# Nanobody mutations against a Neorhizobium DUF6894 protein

The target is a DUF6894 domain-containing protein from Neorhizobium.

Target sequence: MQRFFFHINFTGKFITALEGVEFADLDAARNSALRAIRELAADSLAARAKFTLRSARICSEKGEVLAEIFVPEAIREMIPVDLL

Starting nanobody, numbered sequentially like the target: QVQLQESGGGLVQAGGSLRLSCATSTHLSRLWSVAWFRQAPGKEREFVAVLLVKLLTPDYANSVKNRFTISRDNAKNTVYLQMNSLKPEDTAVYYCAADRYENDFDDPDEYDNWGQGTQVTVSS

All structures and binding effects described here are computed and have not been tested experimentally.

## 1. What do L55Y and F105Y do to the starting binder?

Result: The pair is predicted to diminish binding. In the starting design, CDR2 residue L55 sits against target I8, L40 and L53, while F105 in CDR3 touches target K13 and I15. The mutant has no reliable modelled placement. A bulky, polar tyrosine may fit poorly at either site, and the starting design remains the current lead.

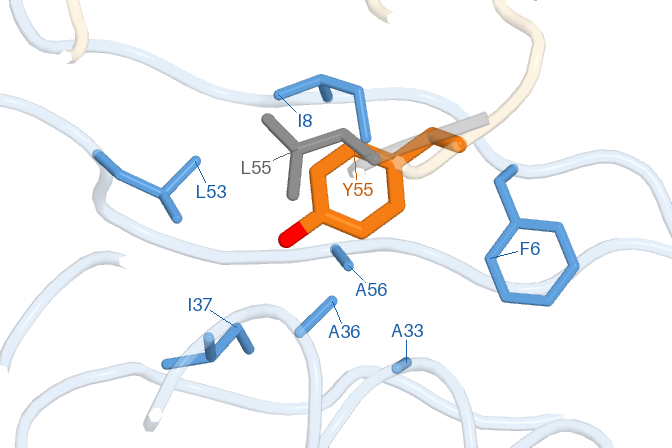
L55Y near target I8, A36, I37 and L53, with the old side chain gray, the new one orange and target residues blue. Dashes in these pictures mark polar contacts in a single prediction; the text goes by what most predictions agree on, which may be fewer bonds.

## 2. How does the binder respond to L52V and D59M?

Result: Predicted affinity is lower, so neither mutation is kept. In CDR2, L52 originally meets target F10, and D59 meets target I15. Valine may be too short to cover F10, but the new binding arrangement is uncertain and methionine could equally be responsible.

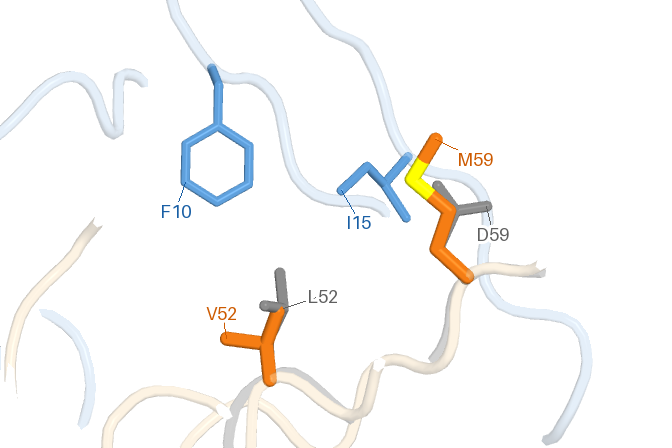
L52V and D59M with target F10 and I15.

## 3. What happens with W32F in CDR1?

Result: This mutation is expected to enhance affinity greatly, and it enters the current lead. Phenylalanine touches target F10 and L40, just as tryptophan did. Nearby, binder L55 gains target F10 and loses target L53, while binder K54 gives up its salt bridge to target E39. The smaller ring may let the hydrophobic surfaces fit more closely, although the contacts alone do not explain so large a gain.

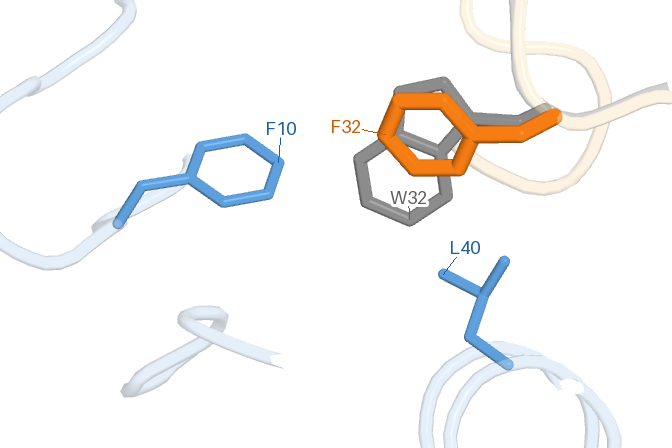
W32F beside target F10 and L40.

## 4. What is the effect of L52D?

Result: It is predicted to be severely damaging and is discarded. Binder L52 lies against the ring of target F10, whereas the aspartate variant cannot be placed with confidence. Burying a carboxylate beside a nonpolar ring would mean shedding water with little in return, a likely reason for the loss.

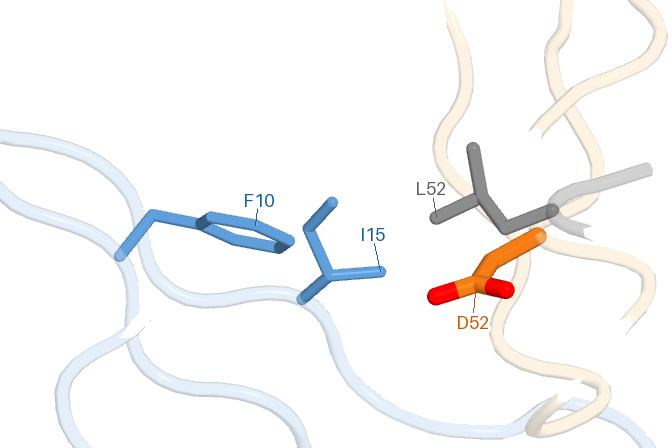
L52D near target F10 and I15.

## 5. How do L55M and Y101F fare together?

Result: The modelled interaction gets weaker, and the current lead stands. At binder position 55, methionine keeps target I8 but exchanges F10 and L40 for A36 and L53. In CDR3, F101 retains tyrosine's contacts with target A47 and A49 and adds D43. Binder K54 regains its salt bridge to target E39, and binder P58 reaches target E19. These additions may not make up for the altered hydrophobic packing, though the mutations cannot be judged separately here.

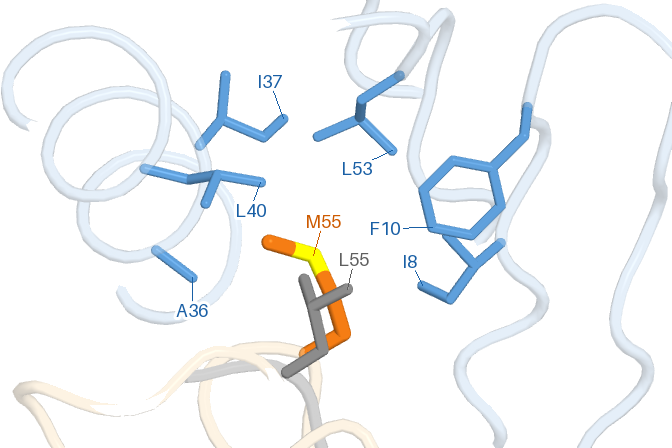
L55M among target I8, F10, A36, L40 and L53.

## 6. Does Y101H alone make a difference?

Result: Predicted affinity is essentially unchanged, so the current lead keeps tyrosine. Histidine rests on the same target residues, A47 and A49, suggesting that tyrosine's hydroxyl and larger ring add little at this helix end. A salt bridge appears between binder D59 and target K13 without evident benefit.

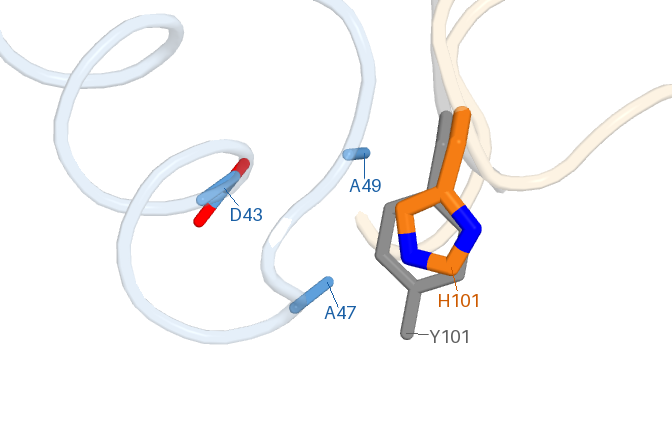
Y101H with target D43, A47 and A49.

## 7. What follows from K54Y and D106Y?

Result: Together they are expected to reduce affinity sharply, and both are dropped. In the current lead, CDR2 residue K54 lies along target E39 and L40 and forms a salt bridge with D43. Tyrosine keeps that packing and adds A36, but offers D43 only a hydrogen bond. In CDR3, D106 paired with target K13, whereas Y106 just grazes I15.

Binder R30 takes over the bridge to D43 and binder Y60 reaches target E19. However, binder L55 loses target F10 and L40, and binder D59 loses I15. Both the missing charges and the disturbed packing could contribute.

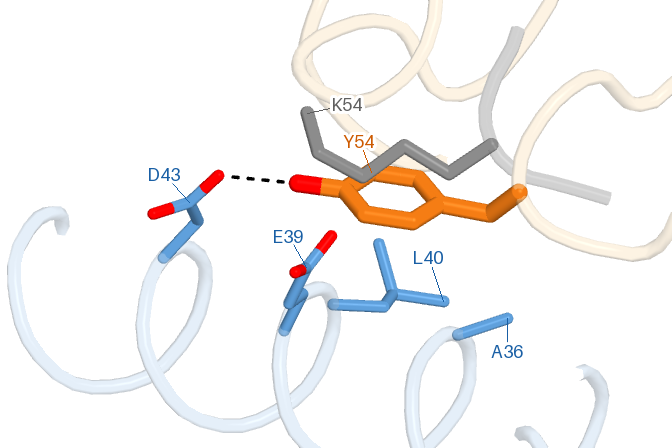
K54Y alongside target A36, E39, L40 and D43.

## 8. What do Y101L and F105L bring to CDR3?

Result: They are predicted to boost binding, and both join the current lead. Binder residue 101 shifts from target A47 and A49 to D43 and A47. Where binder F105 lay against target K13 and I15, leucine only brushes I15, and the salt bridge from binder D106 to K13 disappears.

In CDR2, L52 gains target I8, L55 trades target F10 for L53, and K54 switches its salt bridge from D43 to E39. Smaller CDR3 side chains may let the binder settle more comfortably, but neither mutation can be credited alone.

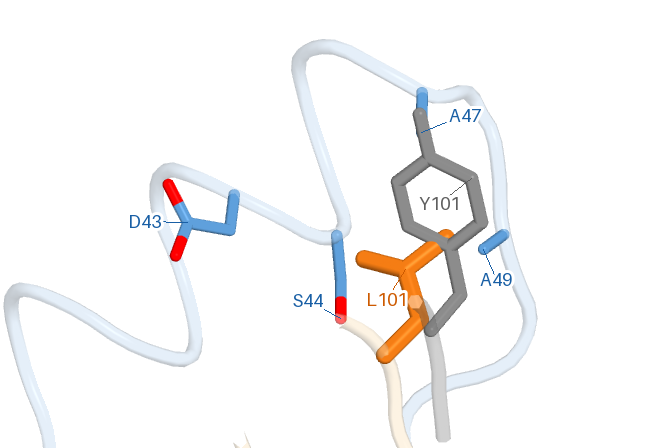
Y101L near target D43, S44, A47 and A49.

## 9. How does L55N affect the interface?

Result: Predicted affinity is far lower, and leucine stays. Binder L55 nestles among target I8, L40 and L53, where a strand, a helix and a loop meet. With asparagine, no dependable binding arrangement emerges. Its amide is similar in size to leucine's tip but probably lacks hydrogen-bond partners in this oily pocket.

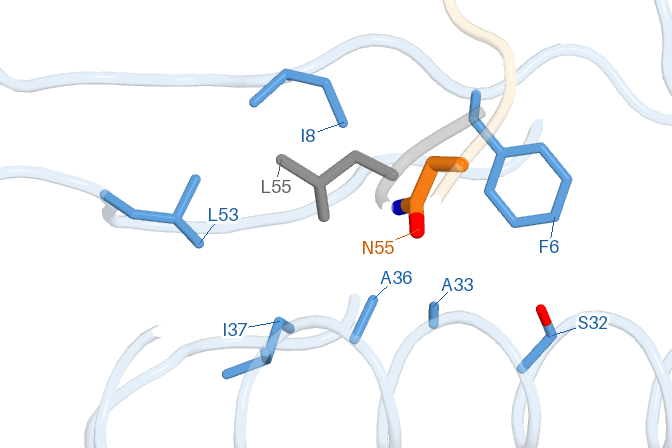
L55N with target F6, I8, A36, I37 and L53.

## 10. What comes of L56M and T57F in CDR2?

Result: The modelled interaction gets much weaker, leaving the current lead in place. Binder L56 covers target V21 and F23, while binder T57 touches target I8 and A17 and hydrogen-bonds to the backbone of F6. The mutant's position on the target is unresolved. Phenylalanine has no hydroxyl and may crowd the strand, although a contribution from methionine cannot be excluded.

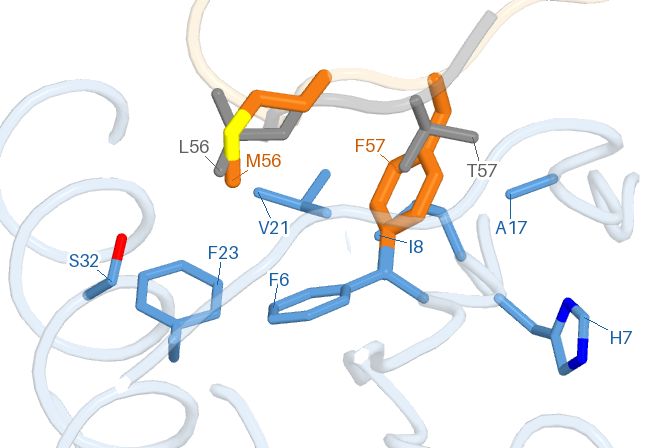
L56M and T57F near target F6, I8, A17, V21 and F23.

## 11. What happens when L55V accompanies L101H?

Result: The combination is predicted to be highly damaging and is not retained. Binder V55 keeps target I8 and picks up F6 but loses L40 and L53. Binder H101 touches target S44, A47 and A49, where leucine touched D43 and A47. Binder K54 also stops packing against target E39 and L40, and binder L56 leaves F23, despite new contacts for binder T57 and E102. Since histidine at 101 was tolerated in an earlier background, valine's shorter reach is the likelier cause.

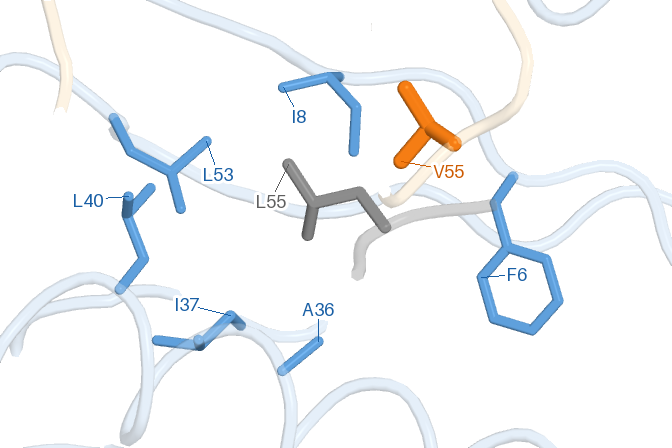
L55V among target F6, I8, L40 and L53.

## 12. What does E102D change in CDR3?

Result: It is expected to reduce affinity, so glutamate remains. Binder E102 lies against target F10, F51 and T52 and hydrogen-bonds to the side chain and backbone of T52. Aspartate preserves that bonding and the F51 contact but loses the packing on F10 and T52. Glutamate's extra methylene therefore seems to supply useful surface.

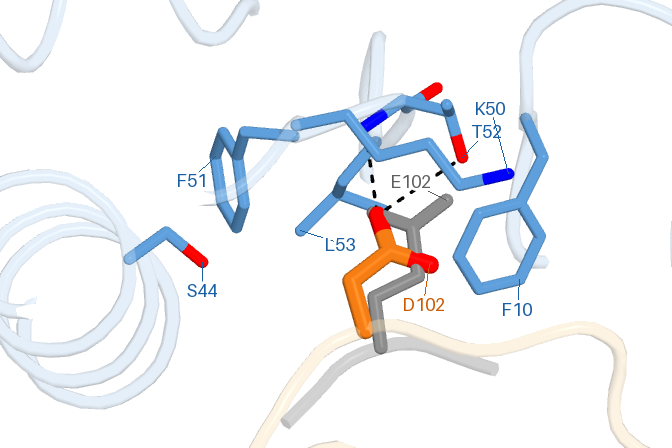
E102D beside target F10, F51 and T52.

## 13. Does L101I alter binding?

Result: Predicted affinity is lower, and the mutation is set aside. Leucine at binder position 101 touches target D43 and A47, while isoleucine touches only A47. The two are the same size, so branching nearer the backbone may suit this stretch of helix less well.

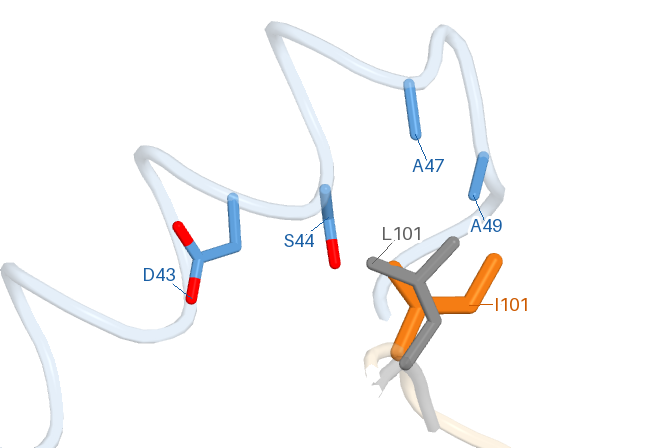
L101I near target D43, S44, A47 and A49.

## 14. How is L56R accommodated?

Result: It is predicted to be tolerated, with no clear gain, and the current lead keeps leucine. Arginine maintains the contacts with target V21 and F23 and adds a hydrogen bond to target S32. Its hydrocarbon stem can apparently stand in for leucine, while the new bond may only repay the cost of partly burying a charge.

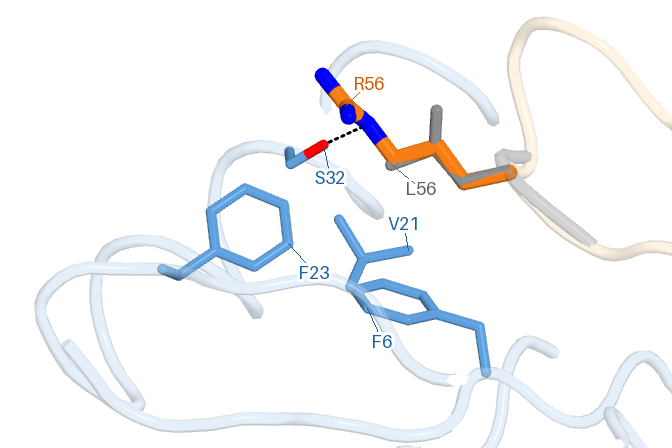
L56R with target V21, F23 and S32.

## 15. What does D99A do in CDR3?

Result: The modelled interaction gets stronger, and this variant becomes the current lead. Neither aspartate nor alanine at binder position 99 makes lasting contact with the target. Elsewhere, binder T57, P58 and T69 gain target I15, A17 and E19, respectively, while binder L52 loses I8 and K54 loses its packing on E39. The effect is presumably indirect, perhaps through loop shape or reduced negative charge.

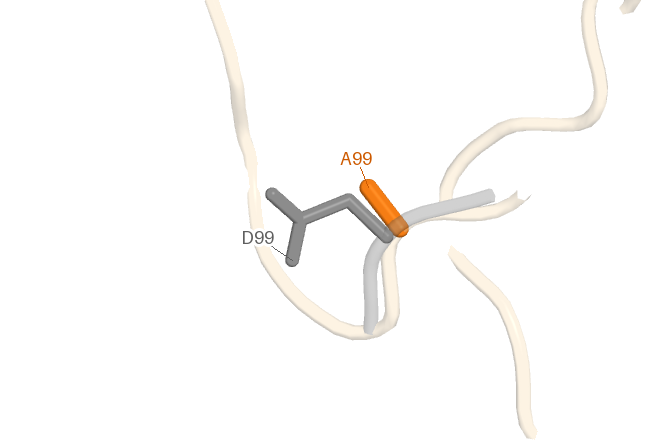
D99A, with no target residue close enough to be drawn.

## 16. How does L52D behave in the current lead?

Result: It is predicted to diminish binding drastically, as in step 4, and is again discarded. Binder L52 still rests on target F10, and aspartate again leaves the complex poorly defined. The repeat in a different background supports a preference for a nonpolar side chain here.

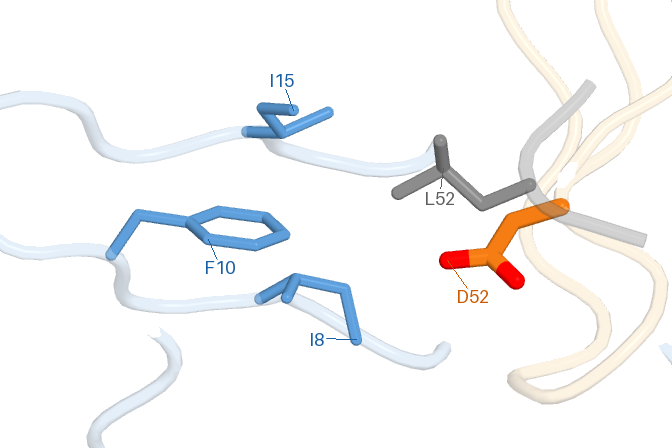
L52D with target I8, F10 and I15.

## 17. What is the consequence of P58W in CDR2?

Result: Predicted affinity is lower, so proline is retained. Binder P58 touches target A17 and E19, whereas tryptophan touches E19 and V21. Binder L56 gains target F6, but binder T57 loses I15 and A17, and framework Y60 loses its hydrogen bond to E19. The large ring may push its neighbours away from this target loop.

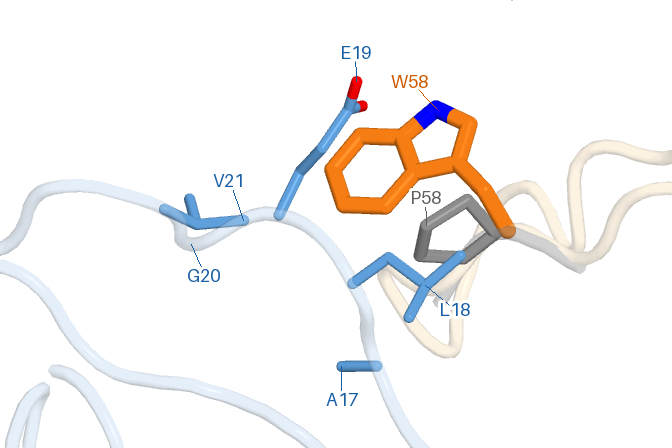
P58W beside target A17, E19 and V21.

## 18. What does L55M do on its own?

Result: The modelled interaction gets far weaker, and the current lead is unchanged. Methionine keeps target I8 but swaps L40 and L53 for A36 and I37. Binder L52 gains I8, while binder Y60 loses its packing on target E19. Hydrophobicity alone seems insufficient: leucine's branched shape probably fits this pocket better than a flexible, unbranched chain.

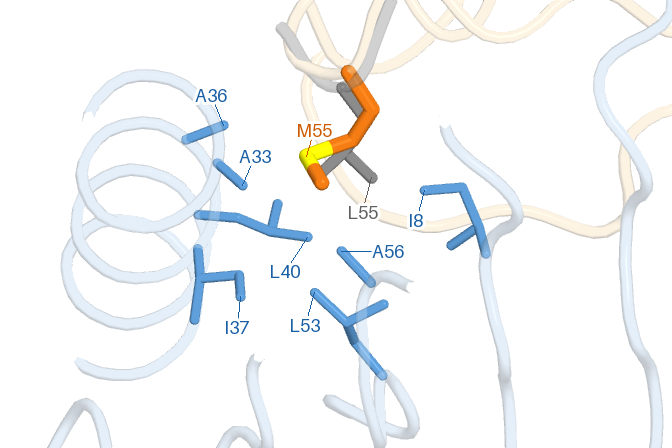
L55M among target I8, A36, I37, L40 and L53.

## What does this target want from a binder?

The best design comes from step 15 and carries W32F, D99A, Y101L and F105L. Its interface is modelled with confidence, and its predicted affinity is far higher than the starting nanobody's.

Final sequence: QVQLQESGGGLVQAGGSLRLSCATSTHLSRLFSVAWFRQAPGKEREFVAVLLVKLLTPDYANSVKNRFTISRDNAKNTVYLQMNSLKPEDTAVYYCAAARLENDLDDPDEYDNWGQGTQVTVSS

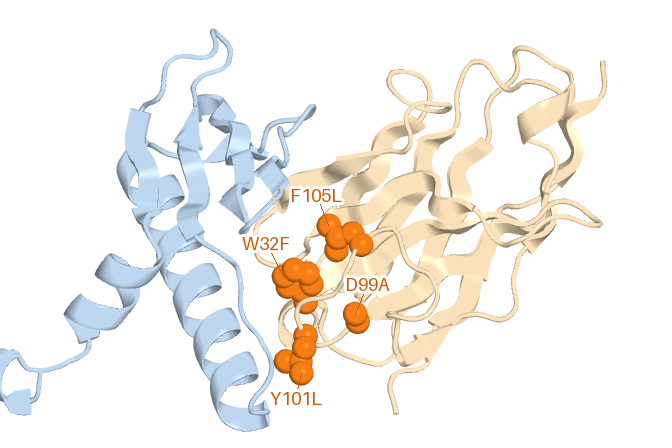
The final complex, with the target pale blue, the binder pale orange and side chains that differ from the start as orange spheres.

The predictions favor closely fitted hydrophobic side chains over target I8, F10, L40 and L53. In the binder, that means phenylalanine rather than tryptophan at 32 and leucine at 52 and 55. Every variant replacing either leucine has lower predicted affinity. Position 56 is more permissive, covering target V21 and F23 with leucine or arginine.

Around this core, the models favor keeping binder K54 near the acidic target helix and T57 bonded to the backbone of target F6, although neither was mutated alone. Compact P58 suits the target loop, where framework Y60 also hydrogen-bonds to target E19. In CDR3, they favor glutamate at 102 for its reach to target F10 and T52, alanine at 99, and the leucine pair at 101 and 105.

The changes they disfavor are a charge at binder position 52, a polar or differently shaped side chain at 55, a bulky ring at 58, isoleucine at 101 and a shorter acid at 102. An added salt bridge or hydrogen bond does not by itself ensure higher predicted affinity.